Q: What are the starting sequences, and how does the binder sit on its target?

A: The target is an Spx/MgsR family transcriptional regulator from Helicobacter: MKKCAKIYGIRNCGSVQKALKFLELANVRYDFIDFKLNPPSQADITRWCEIFGIESLLNSKGMTYKKLGLGKQNLNLEDKLKQIEQHPTLIKRPIIEIYETLDTKQPKEFLIGFDETKYKATFSDS

The binder is a nanobody: EVQLVESGGGVVQPGGSLRLSCVASRIGYILYGVAWYRQTPGNQRDWLATILLLGTTDYADSVKGRFTVSRDNAKNTVYLQMNSLRPEDTALYYCRDLSHGYWGQGTLVTVSS

Residues are numbered sequentially along each chain, without an antibody numbering scheme. All structures and binding effects here are computed, and would need experiments to confirm them.

The nanobody's CDR1 and CDR2 gather around a target helix bearing Glu50 and Phe52, with backbone hydrogen bonds to Glu50. CDR3 reaches both Phe52 and a target strand, where Glu109 and Phe110 lie. On that strand, Lys108 meets the binder's Asp58 and framework Trp47.

Q: The first trial is L52K/L53V. Both CDR2 leucines rest against the target's Glu50. What happens?

A: Predicted binding is greatly reduced, and the nanobody has no reliable placement. Lysine could in principle pair with glutamate, but losing the leucines' nonpolar surface may matter more. The starting design remains the parent sequence, the best so far, on which each trial builds.

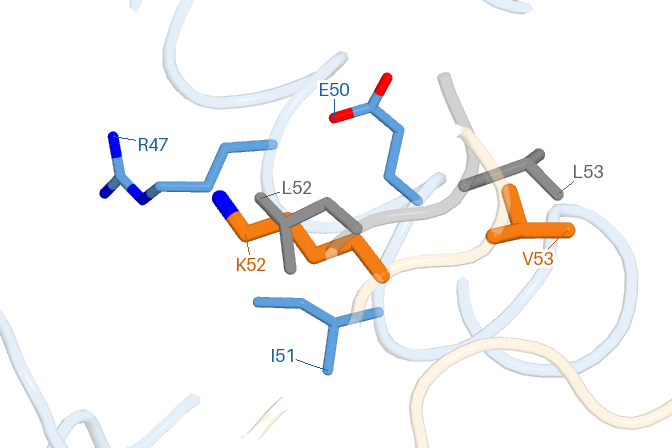
L52K/L53V near target Glu50 and Ile51, with old side chains gray, new ones orange and target residues blue. Here and below, any dashes link polar atoms that lie close in one sampled model; the text goes by what most predictions agree on, which may be fewer bonds.

Q: What about Y32Q/H100D? Tyr32 in CDR1 lies against the target's Phe52 and Gly53, while His100 in CDR3 grazes its Ser56 and Lys118.

A: This pair sharply reduces predicted binding, leaving the pose uncertain. Losing the aromatic ring beside the target's Phe52 is a plausible cause, though the aspartate may contribute.

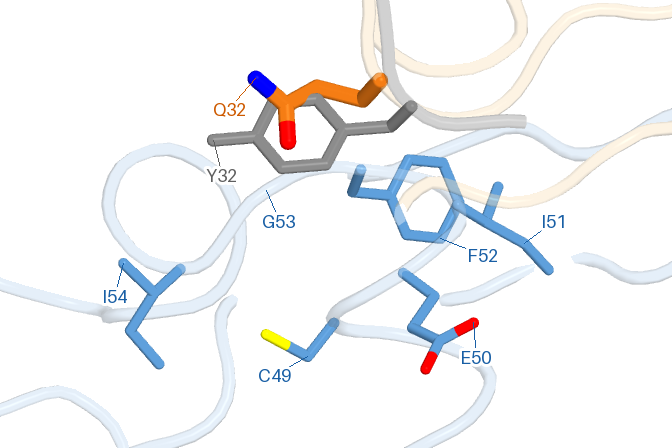
Y32Q beside target Phe52 and Gly53.

Q: Y32H/L52F puts rings at both positions, replacing the tyrosine on the target's Phe52 and Gly53 and the leucine on its Glu50. How does it fare?

A: Predicted binding is much reduced, with no dependable pose. Histidine is smaller and more polar than tyrosine, and phenylalanine is bulkier than leucine, so either could spoil the fit.

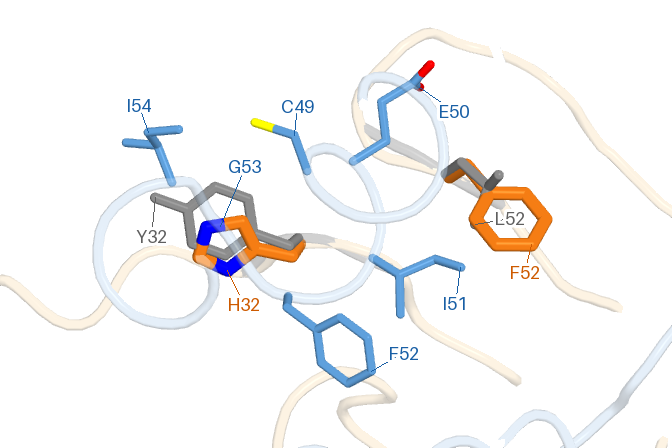
Y32H/L52F overlaid on the parent's pose, near target Glu50, Phe52 and Gly53.

Q: In CDR3, Leu98 contacts the target's Phe110 and Ser99 its Phe52. What does L98I/S99I do?

A: It greatly reduces predicted binding, and the complex cannot be placed with confidence. Isoleucine branches right next to the backbone, and two in a row may crowd or reshape this loop.

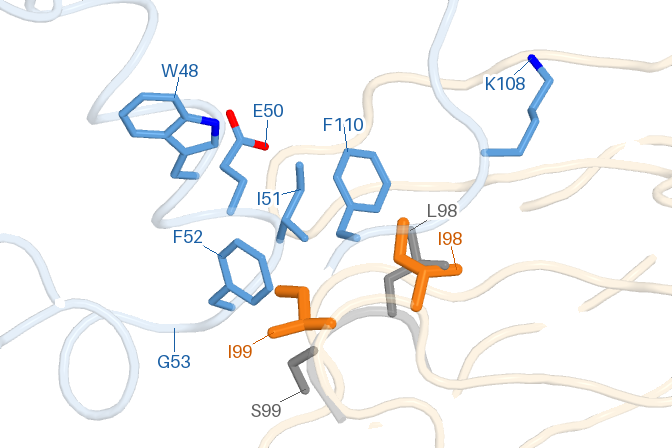
L98I/S99I overlaid on the parent's pose, near target Phe52 and Phe110.

Q: Next is L52T/L54I. Both leucines touch the target's Glu50, and Leu54 also hydrogen-bonds to it through its backbone.

A: The result is a large reduction in predicted binding and an unsettled pose. Backbone groups survive these mutations, but two side chains that branch early might shift them out of line.

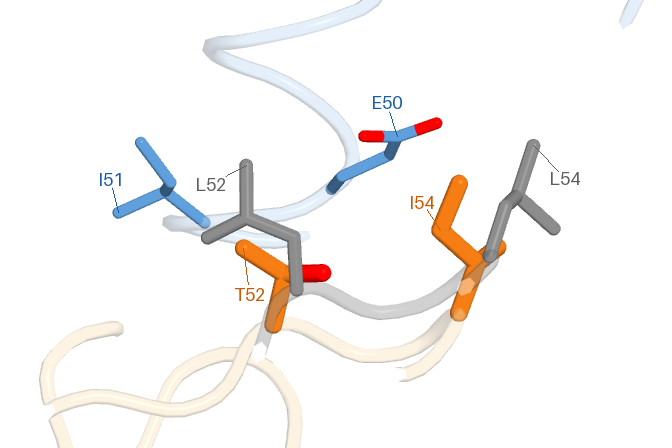
L52T/L54I near target Glu50 and Ile51.

Q: And L52I/L98E, which changes the leucines against the target's Glu50 and Phe110?

A: Predicted binding is heavily reduced, and no clear arrangement emerges. Glutamate brings a negative charge to an aromatic contact near the target's Glu109, which seems unfavorable, but the isoleucine cannot be ruled out.

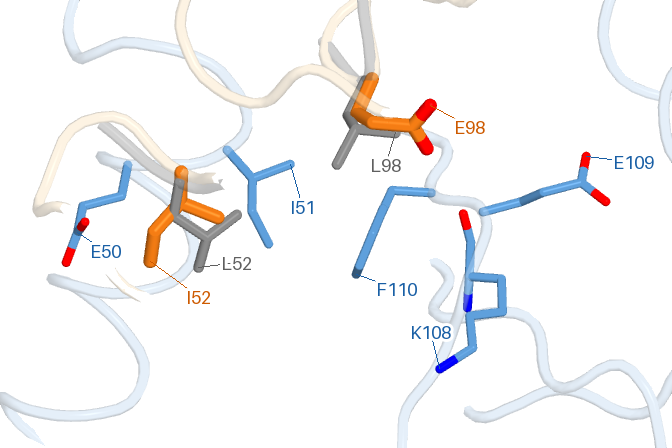
L52I/L98E overlaid on the parent's pose, near target Glu50, Glu109 and Phe110.

Q: What does S99N do alone, where the serine meets the target's Phe52?

A: It reduces predicted binding, and the pose becomes doubtful. This single mutation suggests that there is little room beside that ring for a larger polar group.

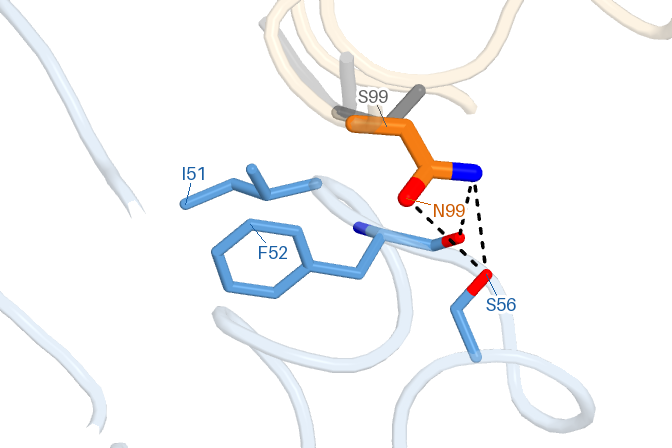
S99N near target Ile51, Phe52 and Ser56.

Q: Y32K/L52V returns to the tyrosine on the target's Phe52 and Gly53 and the leucine on its Glu50. What is the outcome?

A: Predicted binding is far reduced, without a trustworthy pose. A flexible, charged lysine probably substitutes poorly for a flat ring, and valine has less reach than leucine.

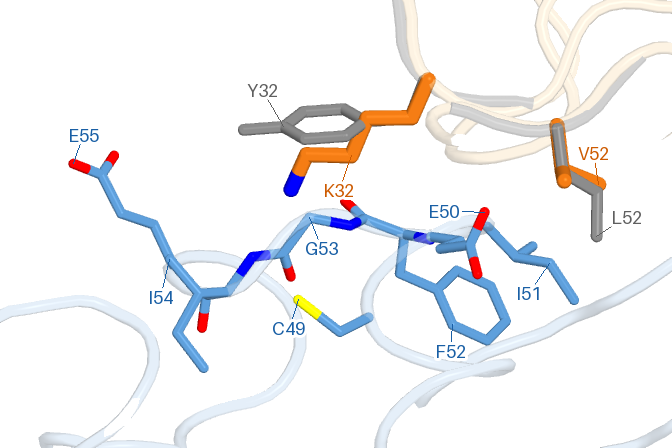
Y32K/L52V overlaid on the parent's pose, near target Glu50, Phe52 and Gly53.

Q: How about S99V/H100F, replacing the serine against the target's Phe52 and the histidine that skims its Ser56 and Lys118?

A: Here predicted binding is steeply reduced and the placement is unreliable. Valine may crowd position 99, while phenylalanine offers no side-chain hydrogen bond to the nearby polar groups. Their effects cannot be separated.

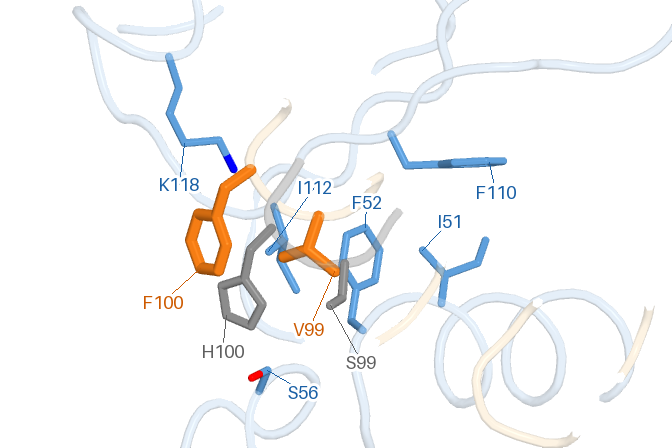
S99V/H100F near target Phe52, Ser56 and Lys118.

Q: Arg96 in CDR3 forms a salt bridge with the target's Glu109. What happens with R96F?

A: Predicted binding is essentially unchanged, and the parent sequence is kept. Phe96 makes no lasting contact with the target, so the salt bridge apparently adds little, perhaps because water competes for both charges.

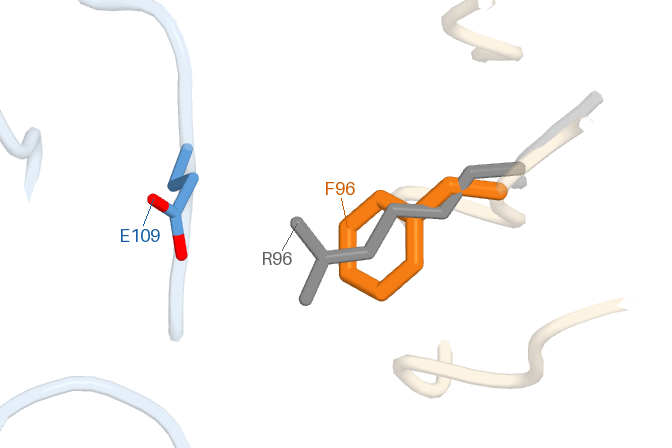
R96F near target Glu109.

Q: Y32L changes only the tyrosine against the target's Phe52 and Gly53. How does that go?

A: On its own it greatly reduces predicted binding, and the pose is no longer secure. Nonpolar character is evidently insufficient here, and the breadth of tyrosine's ring or its hydroxyl probably matters.

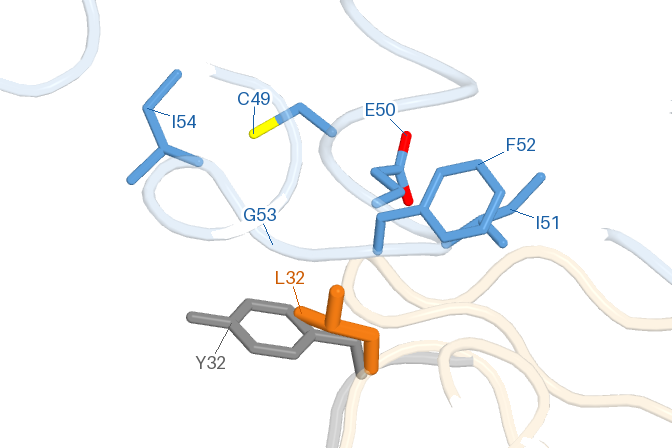
Y32L overlaid on the parent's pose, near target Phe52 and Gly53.

Q: R96G/S99G removes the side chains that meet the target's Glu109 and Phe52. What follows?

A: Predicted binding stays about unchanged, so the parent sequence stands. Gly96 has no stable contact, Gly99 only brushes the target's Ile51 and Phe52, and the binder's His100 gains a hydrogen bond to the backbone of that Phe52. The new bond may offset small losses.

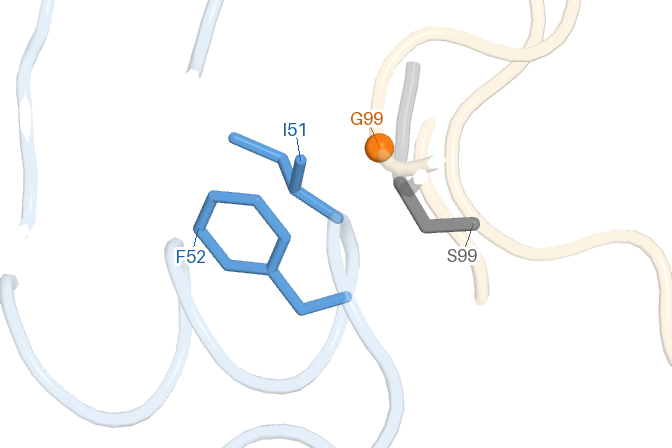
S99G near target Ile51 and Phe52.

Q: Gly101 in CDR3 has no consistent contact with the target. What does G101Q do?

A: Predicted binding is improved, and this variant becomes the parent sequence. Gln101 hydrogen-bonds to the backbone of the target's Phe110 and lies against Leu111. Glutamine seems long enough to reach the strand and supply a polar partner that glycine could not.

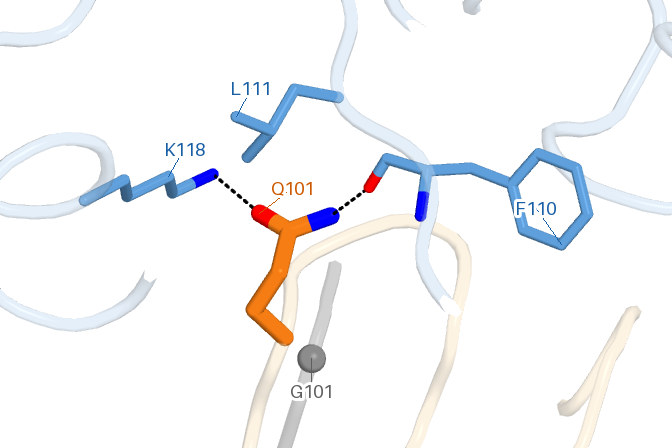
G101Q near target Phe110, Leu111 and Lys118.

Q: On that parent sequence, Y32L/L98I alters the residues touching the target's Phe52, Gly53 and Phe110. What is the result?

A: Predicted binding is strongly reduced, with the pose in doubt. Y32L was already damaging alone, so this reveals little about L98I.

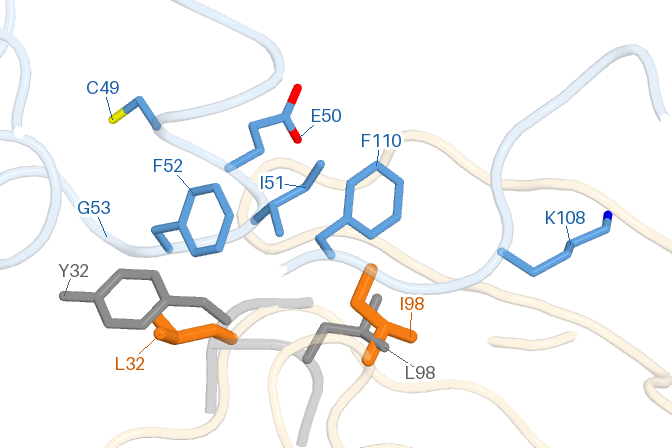
Y32L/L98I near target Phe52, Gly53 and Phe110.

Q: Next is I30K/S99A. Ile30 in CDR1 has no regular target contact, and Ser99 sits against the target's Phe52.

A: The pair improves predicted binding and joins G101Q in the parent sequence. Lys30 makes no persistent contact either, while Ala99 keeps the contact with the target's Phe52. A small methyl group may suit that ring, but an indirect or electrostatic contribution from the lysine is also possible.

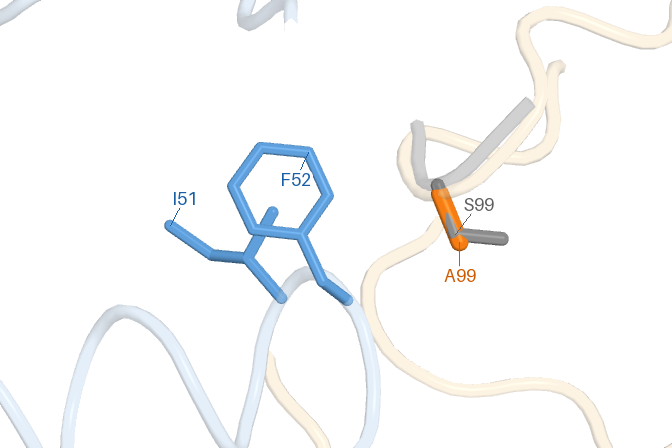
S99A near target Ile51 and Phe52.

Q: Gly55 in CDR2 only just reaches the target's Glu50. What about G55W?

A: Predicted binding is reduced. Trp55 still makes only glancing contact with Glu50, and the binder's Leu53 gains a backbone hydrogen bond to that glutamate. These contacts do not explain the loss, though the loop may prefer glycine's flexibility.

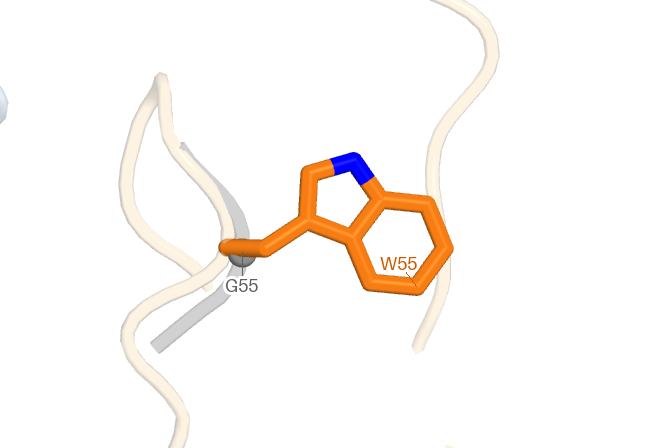
G55W, with no target residue close enough to be drawn.

Q: In the parent sequence, Leu52 touches the target's Glu50 and Ile51, and Leu98 its Phe110. What does L52A/L98N do?

A: It brings a large reduction in predicted binding, with no convincing pose. Both mutations remove nonpolar surface, probably loosening the hold on the helix, the strand or both.

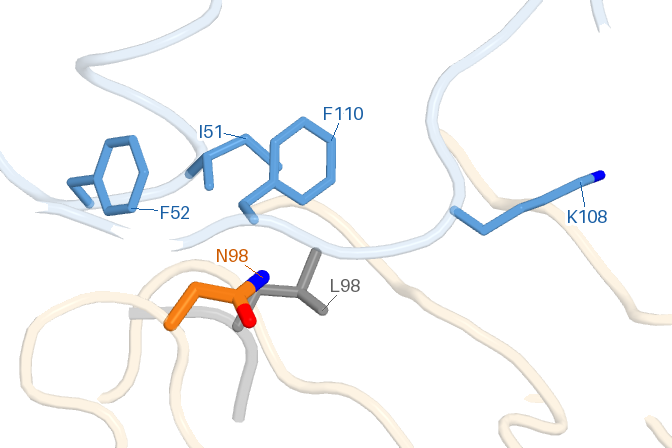
L98N near target Phe52, Lys108 and Phe110.

Q: And L54D/G55L? Leu54 leans on the target's Glu50 and bonds to it through the backbone, while Gly55 grazes it.

A: Predicted binding is greatly reduced, and the placement is unclear. Aspartate may be repelled by Glu50, and replacing glycine may strain the loop.

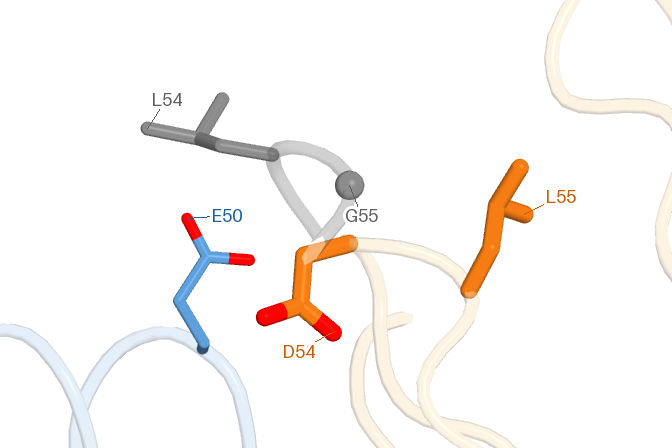
L54D/G55L near target Glu50.

Q: What happens with D58E/H100N? Asp58 in CDR2 forms a salt bridge with the target's Lys108, and His100 lightly touches its Ser56 and Lys118.

A: Predicted binding is improved, making this the new parent sequence. Glu58 keeps the salt bridge and also contacts the target's Gln106, while Asn100 hydrogen-bonds to its Lys118. The binder's Leu53 also gains a backbone hydrogen bond to Glu50. Glutamate's extra reach and asparagine's amide may both help, but neither is tested alone.

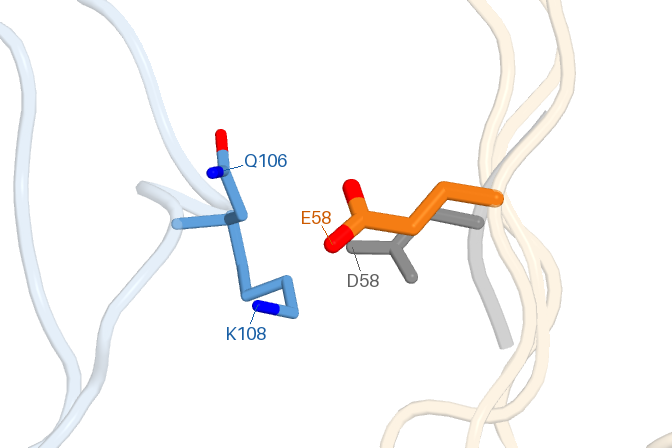
D58E near target Gln106 and Lys108.

Q: Which design is best overall?

A: The one carrying I30K/D58E/S99A/H100N/G101Q. Its predicted binding is greatly improved over the start, and its interface is modelled with confidence.

Its sequence is: EVQLVESGGGVVQPGGSLRLSCVASRIGYKLYGVAWYRQTPGNQRDWLATILLLGTTEYADSVKGRFTVSRDNAKNTVYLQMNSLRPEDTALYYCRDLANQYWGQGTLVTVSS

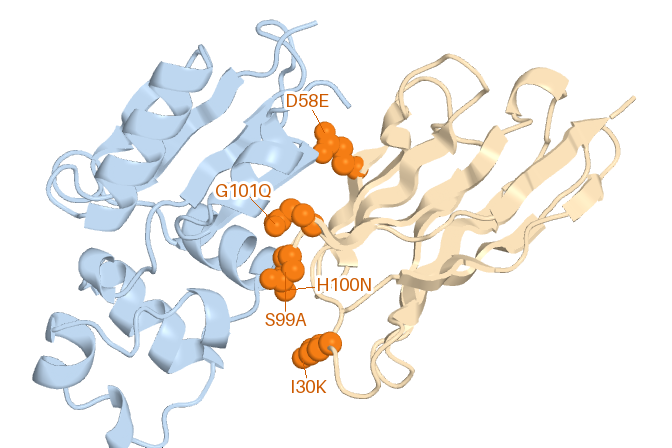
The whole final complex, with the target pale blue, the binder pale orange and side chains that differ from the start as orange spheres.

Q: What does this target want from a binder?

A: At the target's helix, the predictions favor Tyr32 against Ile51, Phe52 and Gly53, with backbone hydrogen bonds from the binder's Gly33, Leu53 and Leu54 to Glu50. They favor keeping leucine at binder positions 52, 53, 54 and 98, although these are only ever changed in pairs of mutations. Position 99, beside the target's Phe52, does best with a small side chain such as alanine.

Along the target's strand, Leu98 covers Phe110, Trp47 and an acidic residue at 58 meet Lys108, and Gln101 reaches the backbone of Phe110. Asparagine at 100 appears to suit the target's Lys118, whereas Arg96's salt bridge looks dispensable. The predictions argue against replacing Tyr32, enlarging position 99, adding bulk at Gly55, or disturbing the leucines around the target's Glu50.